Designing a minibinder against an MmcQ/YjbR family protein

The target is an MmcQ/YjbR family DNA-binding protein from Prevotellaceae, possibly a single domain of it.

Target sequence: MDIEELRAYCLSFSPEVEERFPFRQFKAAQNVLAFYISGHIFCFFDINDLTHVTLKCQKEKIDELIAQYDYIDHPYNGNAKYWIGIDAHRADARLLKKLIKDSFSIIVDKYKKAGRQTK

Starting binder sequence: PHPGLSKETGDEVEARIAELIKAYFVPGFEKESFRLMVEVNAATPENVDAVFAKADAFLARVRQ

Folding the sequences together gives this model.
């Protein structure tokens, strides 16, 4: 998948998904593009390097995924305990989309209250 | 650039920001790590030692 496809897919989950450059003021990560739901990031990557599209992952699955797929690794940025890096150009597109959706769901389940939020 | 800081000290600022970005993705540390990124990025010759000490103490807590 290329950057336009990644952006379109991330934005497709909800009109509440927000796209930001959260570290733009910091030289080390000024090109990191991030997608938010419920005020928390579920997908981020450097716009100039799609080899480590970084996704939240169930910690129990991380070692298995890294061992099984040579295009999945620990993230460059983020916490290796909760996040994976995936090469968007090498990855199977169906698996990449599933992992992006899984990351979105993990964040929604963790931070969005079970009940409806007021206004 | 980091006005008033040497190149070596500016590189130390950038290294700490990179570590603080990693800490941002540890649950419960998001707000404190971002606040420290802002403080470290704005370090001056007068406060850089104190700001580095503060950031380094935080990073040590995150690693535990």
């Amino acid at each position: 998948m290329d950057i336009e496809e990644l952006r379109a897919y991330c934005l497709s989950f909800s009109p509440e998904v927000e796209e930001r450059f959260p570290f733009r003021q910091f030289k080390a990560a000024q090109n990191v593009l991030a997608f938010y739901i419920s005020g928390h990031i579920f997908c981020f990557f450097d716009i100039n390097d799609l080899t480590h599209v970084t996704l939240k992952c169930q910690k129990e699955k991380i070692d298995e995924l890294i061992a099984q797929y040579d295009y999945i690794d620990h993230p460059y940025n983020g916490n290796a305990k909760y996040w994976i890096g995936i090469d968007a150009h090498r990855a199977d597109a169906r698996l990449l989309k599933k992992l992006i959706k899984d990351s979105f769901s993990i964040i929604v389940d963790k931070y969005k209250k079970a009940g409806r939020q007021t206004k | 650039p980091h006005p008033g800081l040497s190149k070596e000290t500016g590189d130390e600022v950038e290294a700490r920001i990179a570590e603080l970005i990693k800490a941002y993705f540890v649950p419960g540390f998001e707000k404190e790590s971002f606040r420290l990124m802002v403080e470290v990025n704005a370090a001056t010759p007068e406060n850089v030692d104190a700001v580095f000490a503060k950031a380094d103490a935080f990073l040590a807590r995150v690693r535990q």

All structures and outcomes here are computed by a prediction model, not measured, and real binding may differ.

What happens if the binder's glutamate 14 goes to lysine, tyrosine 24 to serine and phenylalanine 34 to tyrosine? Result: the variant comes out far behind in the prediction, with no reliable placement on the target. Originally, Glu14 rests against target Lys27, Tyr24 against target Phe23, and Phe34 against target Phe23 and Phe26. Like charges meeting or the loss of a ring at 24 could be responsible. The start remains the working design.

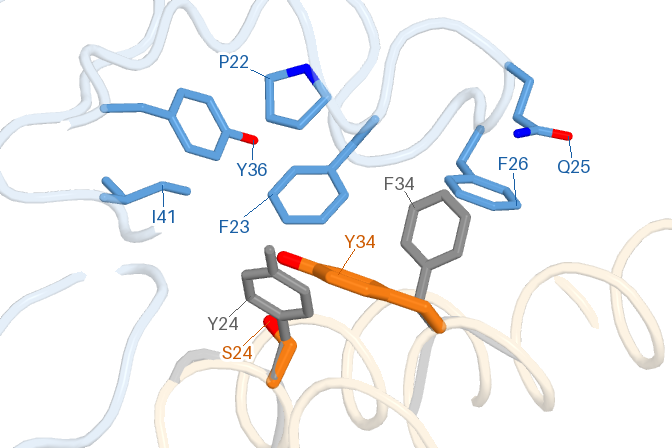
Tyrosine 34 and serine 24 overlaid on the earlier pose near target Phe23 and Phe26, with old side chains gray, new ones orange and target residues blue. Each close-up shows one of several predicted models, with close polar atoms joined by dashes; only those that persist from model to model count as bonds in the text.

What about isoleucine 21 to threonine, in the first helix, with methionine 37 to leucine, in the second? Result: this is predicted to impair binding severely. Ile21 touches target Phe23, and Met37 reaches target Phe23 and Phe26. Threonine is smaller and more polar, and leucine less pliable, so either might spoil the fit, but the model cannot place the variant confidently.

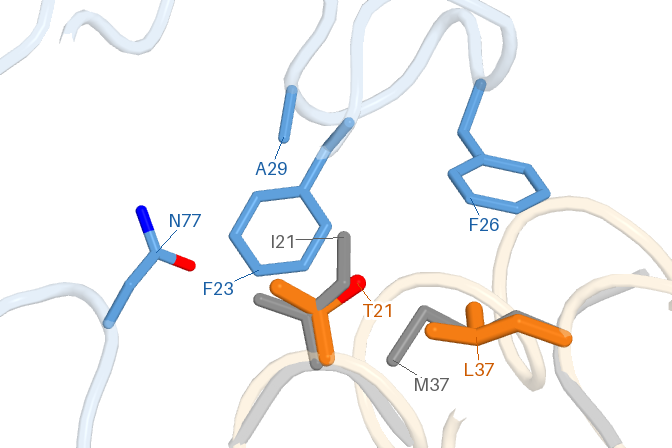
Threonine 21 and leucine 37 overlaid on the earlier pose near target Phe23 and Phe26.

How does isoleucine 17 to glutamate fare alongside valine 26 to tyrosine? Result: the variant is far inferior by the score, and its pose is uncertain. Ile17 lies against target Phe26, while the binder's loop residue Val26 meets target Asn79. A carboxylate is a poor partner for a nonpolar ring, though the bulkier loop may also matter.

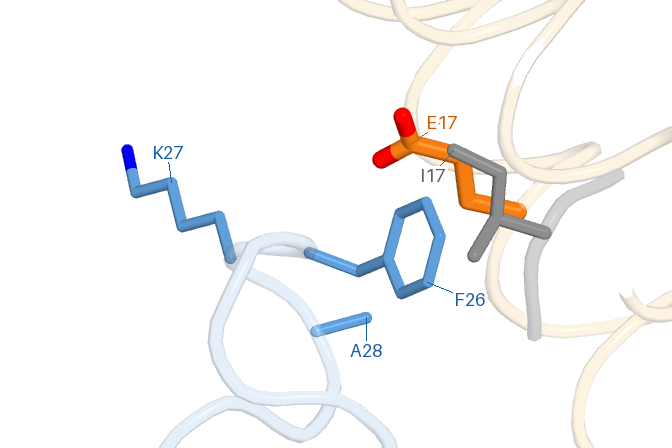
Isoleucine 17 to glutamate, with target Phe26, Lys27 and Ala28.

Now, what of isoleucine 17 to lysine with isoleucine 21 to valine? Result: a much weaker binder is expected, again without a trustworthy pose. The two isoleucines cover target Phe26 and Phe23, respectively. Charging one and shortening the other plausibly erodes the nonpolar face of the first helix.

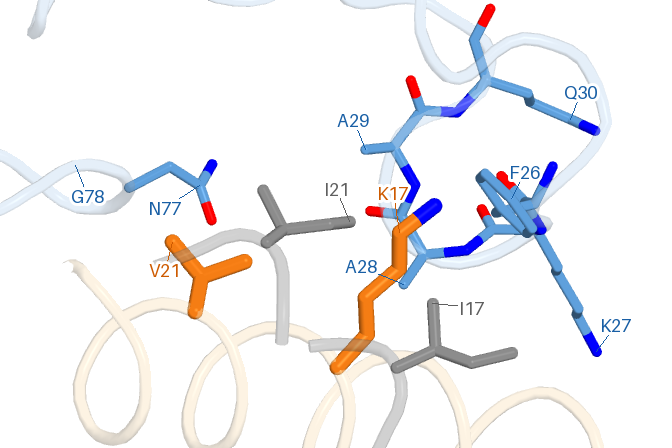
Lysine 17 and valine 21 overlaid on the earlier pose near target Phe26, Lys27 and Asn77.

What follows from alanine 18 to leucine and methionine 37 to phenylalanine? Result: the pair is expected to reduce affinity sharply. Ala18 only grazes target Ala28, while Met37 fits against both target Phe23 and Phe26. The larger side chains may crowd the interface, though without a dependable pose that is conjecture.

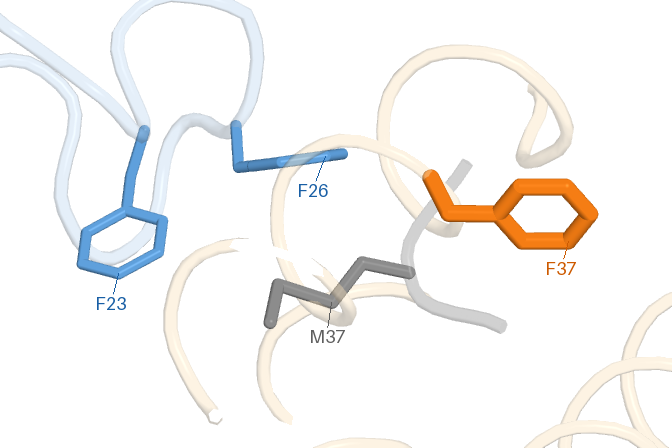
Methionine 37 to phenylalanine overlaid on the earlier pose, with target Phe23 and Phe26.

How about phenylalanine 34 to tyrosine with valine 38 to phenylalanine, both in the second helix? Result: this comes out ahead in the prediction and becomes the working design. Tyr34 keeps target Phe23, gives up target Phe26, and gains a hydrogen bond to the backbone of target Pro22, something its hydroxyl makes possible. Phe38 extends from the valine's partner, target Phe26, to target Gln25 as well. Either may help, and Tyr34 is evidently tolerable in different company from the first step.

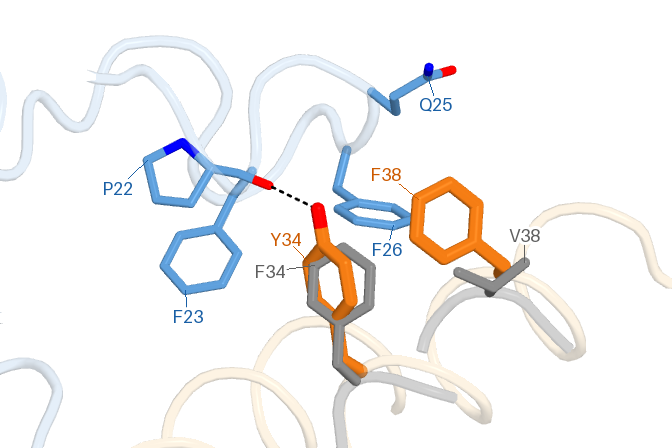
Phenylalanine 34 to tyrosine and valine 38 to phenylalanine, with target Pro22, Phe23, Gln25 and Phe26.

What do lysine 22 to leucine and tyrosine 24 to valine do to the first helix? Result: they are predicted to impair binding and are dropped. Leu22 settles against target Asn77, which the lysine merely brushes, and Val24 still touches target Phe23. The contacts alone do not explain the decline, although valine offers less surface than an aromatic ring.

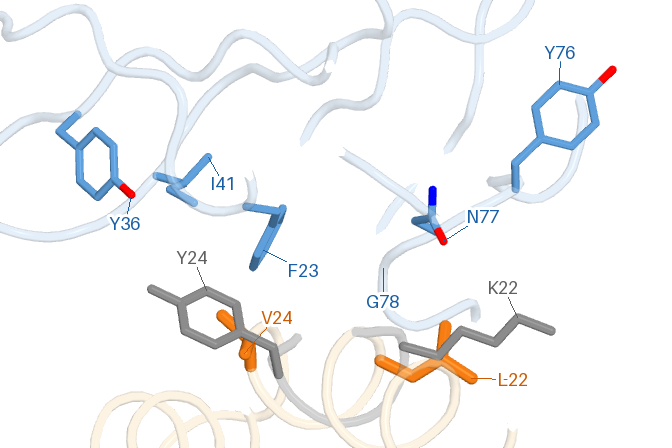
Lysine 22 to leucine and tyrosine 24 to valine, with target Phe23, Ile41 and Asn77.

Suppose isoleucine 21 goes to leucine and methionine 37 to phenylalanine: what then? Result: the variant falls far behind the working design in the prediction and has no convincing pose. Both original residues touch target Phe23, and Met37 also meets target Phe26. The replacements are nonpolar too, which suggests that shape matters here as well as hydrophobicity.

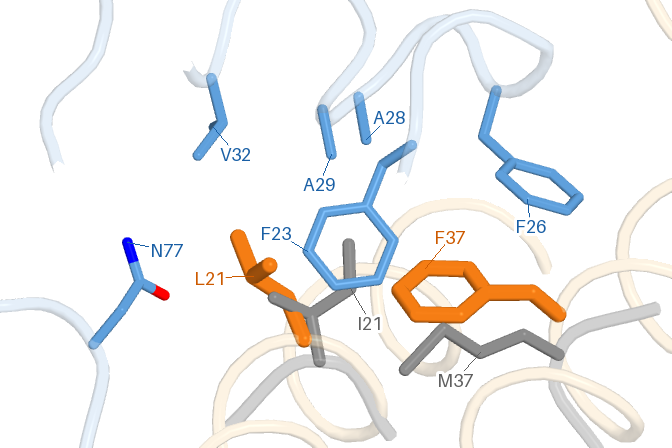
Isoleucine 21 to leucine and methionine 37 to phenylalanine, with target Phe23 and Phe26.

What is the effect of phenylalanine 38 to lysine with asparagine 41 to arginine? Result: this variant is expected to be a weaker binder. Arg41 keeps the asparagine's contact with target Phe26 and adds target Gln25, including a hydrogen bond to its backbone, and binder Tyr34 picks up target Phe26. But Lys38 only skims the two residues that Phe38 covers, so the lost ring may outweigh those gains.

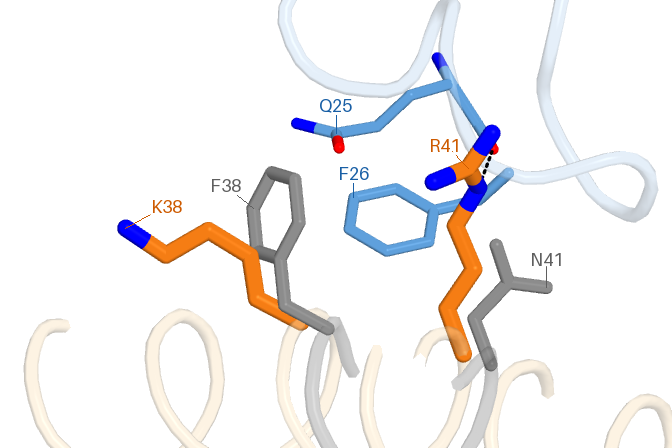
Phenylalanine 38 to lysine and asparagine 41 to arginine, with target Gln25 and Phe26.

What if phenylalanine 25, at the end of the first helix, goes to tyrosine and valine 26 to alanine? Result: the design is far inferior by the score. Phe25 nestles among target Phe23, Ile41, Phe44, Asn77, Gly78 and Trp83, and Tyr25 keeps all but Trp83. Ala26 loses the valine's light touch on target Asn79. A hydroxyl may sit poorly in this largely nonpolar pocket, though the trimmed loop could share the blame.

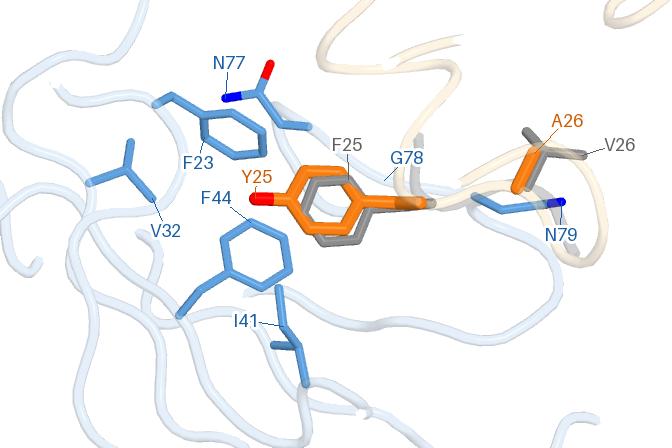
Phenylalanine 25 to tyrosine and valine 26 to alanine, with target Phe23, Ile41, Phe44 and Asn79.

How do tyrosine 24 to isoleucine, valine 26 to glutamine and proline 27 to methionine fare together? Result: a large loss of affinity is expected, and the model finds no secure placement. The original residues meet target Phe23, Asn79 (faintly) and Tyr82, respectively. Remodelling both sides of binder Phe25 may unsettle it, but no single mutation can be blamed.

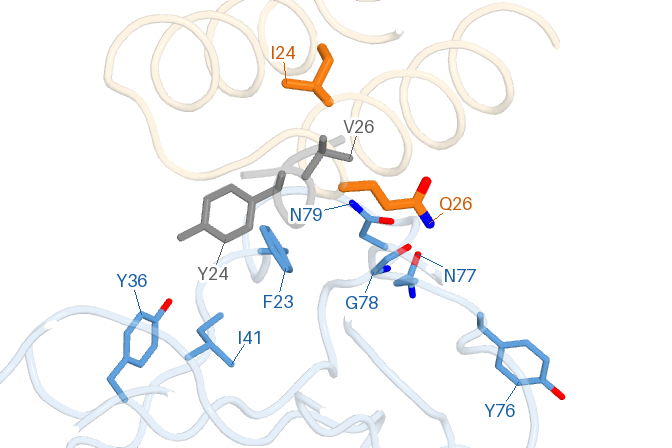
Isoleucine 24 and glutamine 26 overlaid on the earlier pose near target Phe23, Ile41 and Asn79.

And isoleucine 21 to leucine with tyrosine 34 to glutamine? Result: the prediction puts this far behind. Leu21 still reaches target Phe23, but Gln34 retains neither the tyrosine's contact with that ring nor its hydrogen bond to target Pro22. Binder Phe25 also slips off target Ile41. Glutamine can form hydrogen bonds, but perhaps lacks the reach and flat surface this site needs.

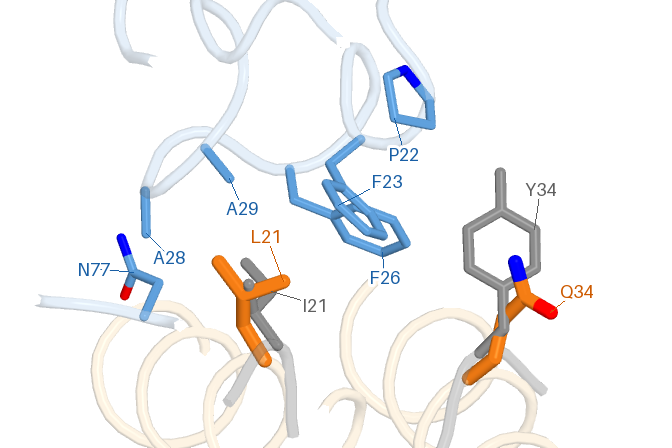
Isoleucine 21 to leucine and tyrosine 34 to glutamine, with target Pro22, Phe23 and Phe26.

What comes of histidine 2 to tyrosine, tyrosine 24 to phenylalanine and proline 27 to aspartate? Result: the variant is about level by the score, so the working design stands. Position 2 makes no lasting contact either way. Phe24 adds target Ile41 to Phe23, Asp27 trades the proline's contact with target Tyr82 for salt bridges to target Lys56 and Lys110, and binder Glu30 gains a hydrogen bond to target His40. Why these bring no net gain is unclear.

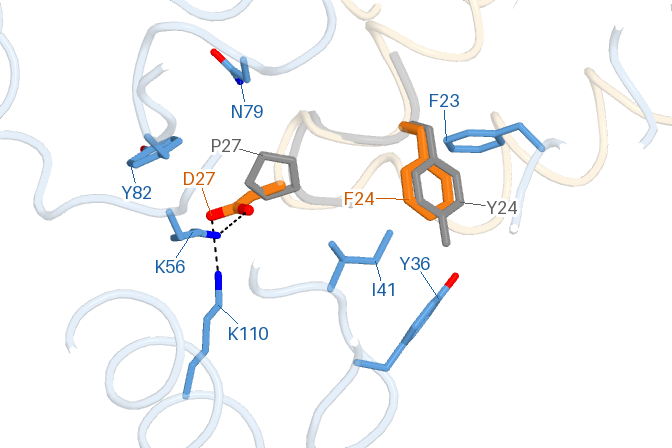
Tyrosine 24 to phenylalanine and proline 27 to aspartate, with target Phe23, Ile41, Lys56 and Lys110.

What if tyrosine 24 to phenylalanine and proline 27 to aspartate come instead with phenylalanine 58 to valine? Result: this is predicted to improve binding, and all three are carried forward. The contacts gained in the previous step recur, including Asp27's pairing with the two positively charged target lysines, and the backbone of binder Phe25 hydrogen bonds to target Trp83. Position 58, in the third helix, has no stable target contact before or after. The different outcome may therefore reflect an indirect effect of Val58 or of keeping His2.

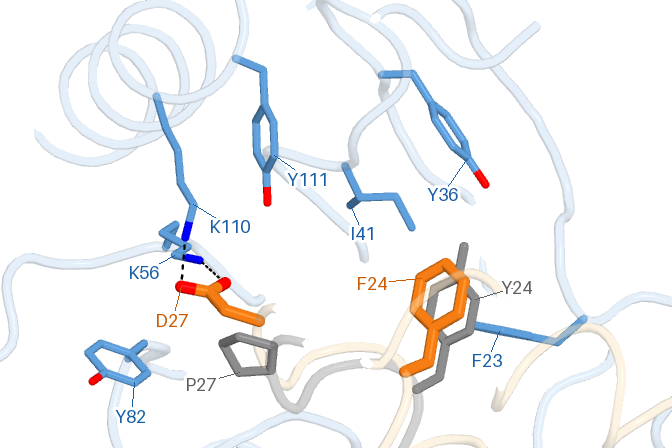
Tyrosine 24 to phenylalanine and proline 27 to aspartate, with target Ile41, Lys56, Tyr82 and Lys110.

What about alanine 18 to valine, with phenylalanine 24 back to tyrosine? Result: the pair is expected to enhance affinity and joins the working design. Val18 just reaches target Ala28, where the alanine now has no consistent contact. Tyr24 meets target Phe23 and Ile41 as phenylalanine does, and binder Ile21 loses a contact with target Asn77. These small shifts do not clearly account for the gain.

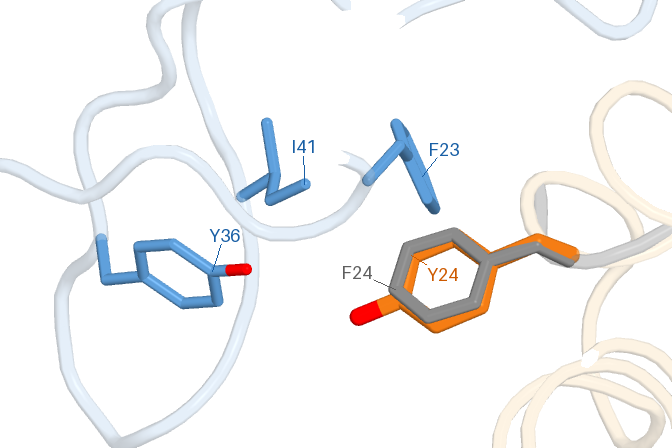
Phenylalanine 24 to tyrosine, with target Phe23, Tyr36 and Ile41.

How does the design respond to phenylalanine 25 to methionine and aspartate 27 to asparagine? Result: it is predicted to be a far weaker binder. Met25 stays in the pocket but loses target Asn77, Gly78 and the hydrogen bond to target Trp83. Neutral Asn27 exchanges the salt bridges for contact and a hydrogen bond with target Tyr111. Binder Tyr24 gains a hydrogen bond to target Tyr36, but the new bonds apparently cannot make up for losing the ring and the charge.

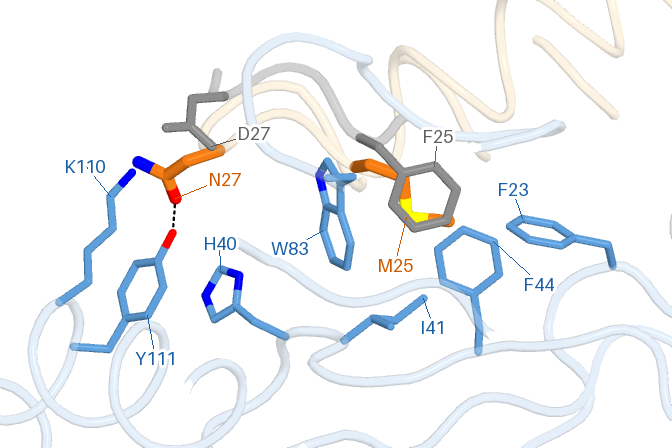
Phenylalanine 25 to methionine and aspartate 27 to asparagine, with target Phe44, Trp83, Lys110 and Tyr111.

What happens with methionine 37 to valine and phenylalanine 38 to tyrosine? Result: the variant is far inferior by the score. Both positions keep their partners, target Phe23 and Phe26 for 37, and target Gln25 and Phe26 for 38. Elsewhere, binder Ile21 gains target Phe26 and Ala29, and binder Tyr24 bonds to target Tyr36, but binder Phe25 loses target Trp83 entirely and Glu30 loses target His40. The binder seems to shift its seating, possibly because valine is shorter than methionine.

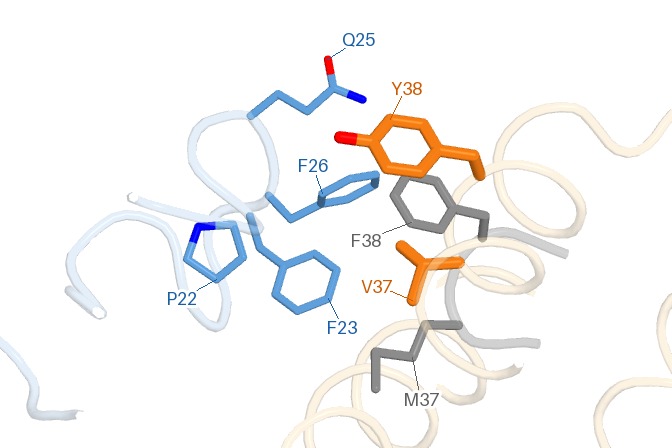
Methionine 37 to valine and phenylalanine 38 to tyrosine, with target Phe23, Gln25 and Phe26.

How does isoleucine 17 to glutamate do when paired with valine 26 to glutamine? Result: this is expected to reduce affinity greatly. Gln26 replaces the valine's contact with target Asn79 with a hydrogen bond to that residue's backbone, and Glu17 still lies against target Phe26. The cost of holding a charge against that ring would fit the earlier losses at 17, although position 26 changes too.

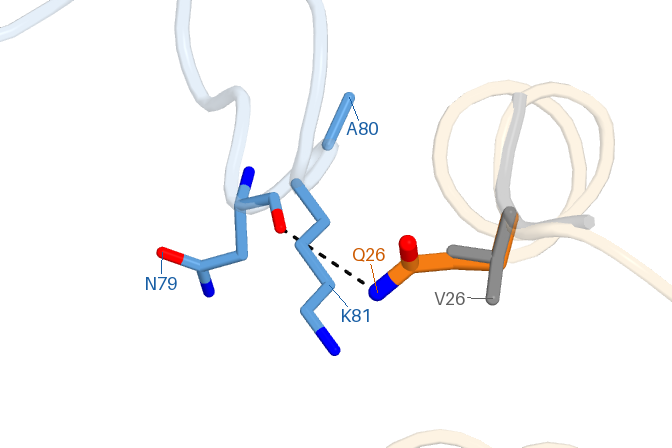
Valine 26 to glutamine, with target Asn79, Ala80 and Lys81.

What of phenylalanine 25 to tyrosine with methionine 37 to leucine? Result: this comes out behind in the prediction and is not kept. Both residues preserve their predecessors' contacts, including the hydrogen bond from 25 to target Trp83, and binder Tyr24 adds one to target Tyr36. The contacts leave the loss unexplained, though a poorly accommodated hydroxyl or a less adaptable side chain at 37 could contribute.

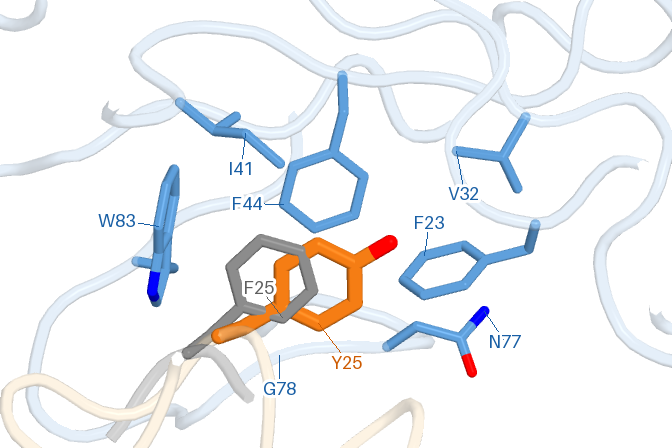
Phenylalanine 25 to tyrosine, with target Phe23, Ile41, Phe44 and Trp83.

The best design overall is the one from step 15, far ahead of the start in the prediction and with a confidently modelled interface. It carries alanine 18 to valine, proline 27 to aspartate, phenylalanine 34 to tyrosine, valine 38 to phenylalanine and phenylalanine 58 to valine.

Final binder sequence: PHPGLSKETGDEVEARIVELIKAYFVDGFEKESYRLMFEVNAATPENVDAVFAKADAVLARVRQ

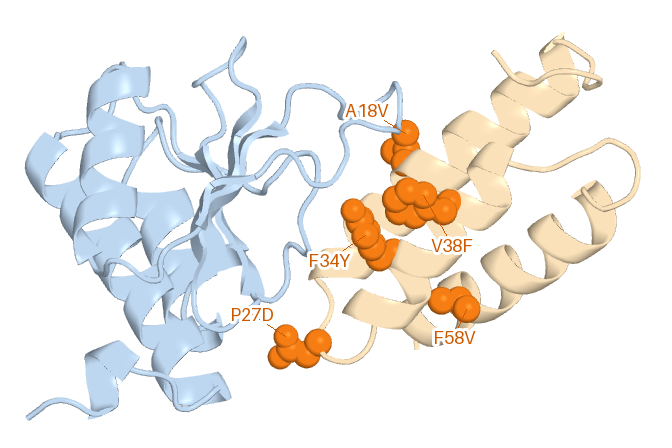
The whole final complex, with the target pale blue, the binder pale orange and side chains that differ from the start as orange spheres.

So what does this target want from a binder? The predictions favor a closely fitted nonpolar surface around target Phe23 and Phe26, built from the binder's Ile17, Ile21 and Met37, an aromatic ring at 24 and phenylalanine at 38, with Asn41 alongside. They favor phenylalanine at binder position 25, in the pocket lined by target Phe23, Ile41, Phe44 and Trp83, and valine beside it against target Asn79. The preferred polar contacts join binder Tyr34 to the backbone of target Pro22, binder Asp27 to target Lys56 and Lys110, and binder Glu30 to target His40.

The predictions disfavor variants with a charge at binder position 17 or 38, no ring at 24 or 34, or even conservative replacements at 21, 25 and 37. Since every step combines mutations, these preferences are inferred from patterns, and a newly modelled hydrogen bond is not in itself enough to put a design ahead.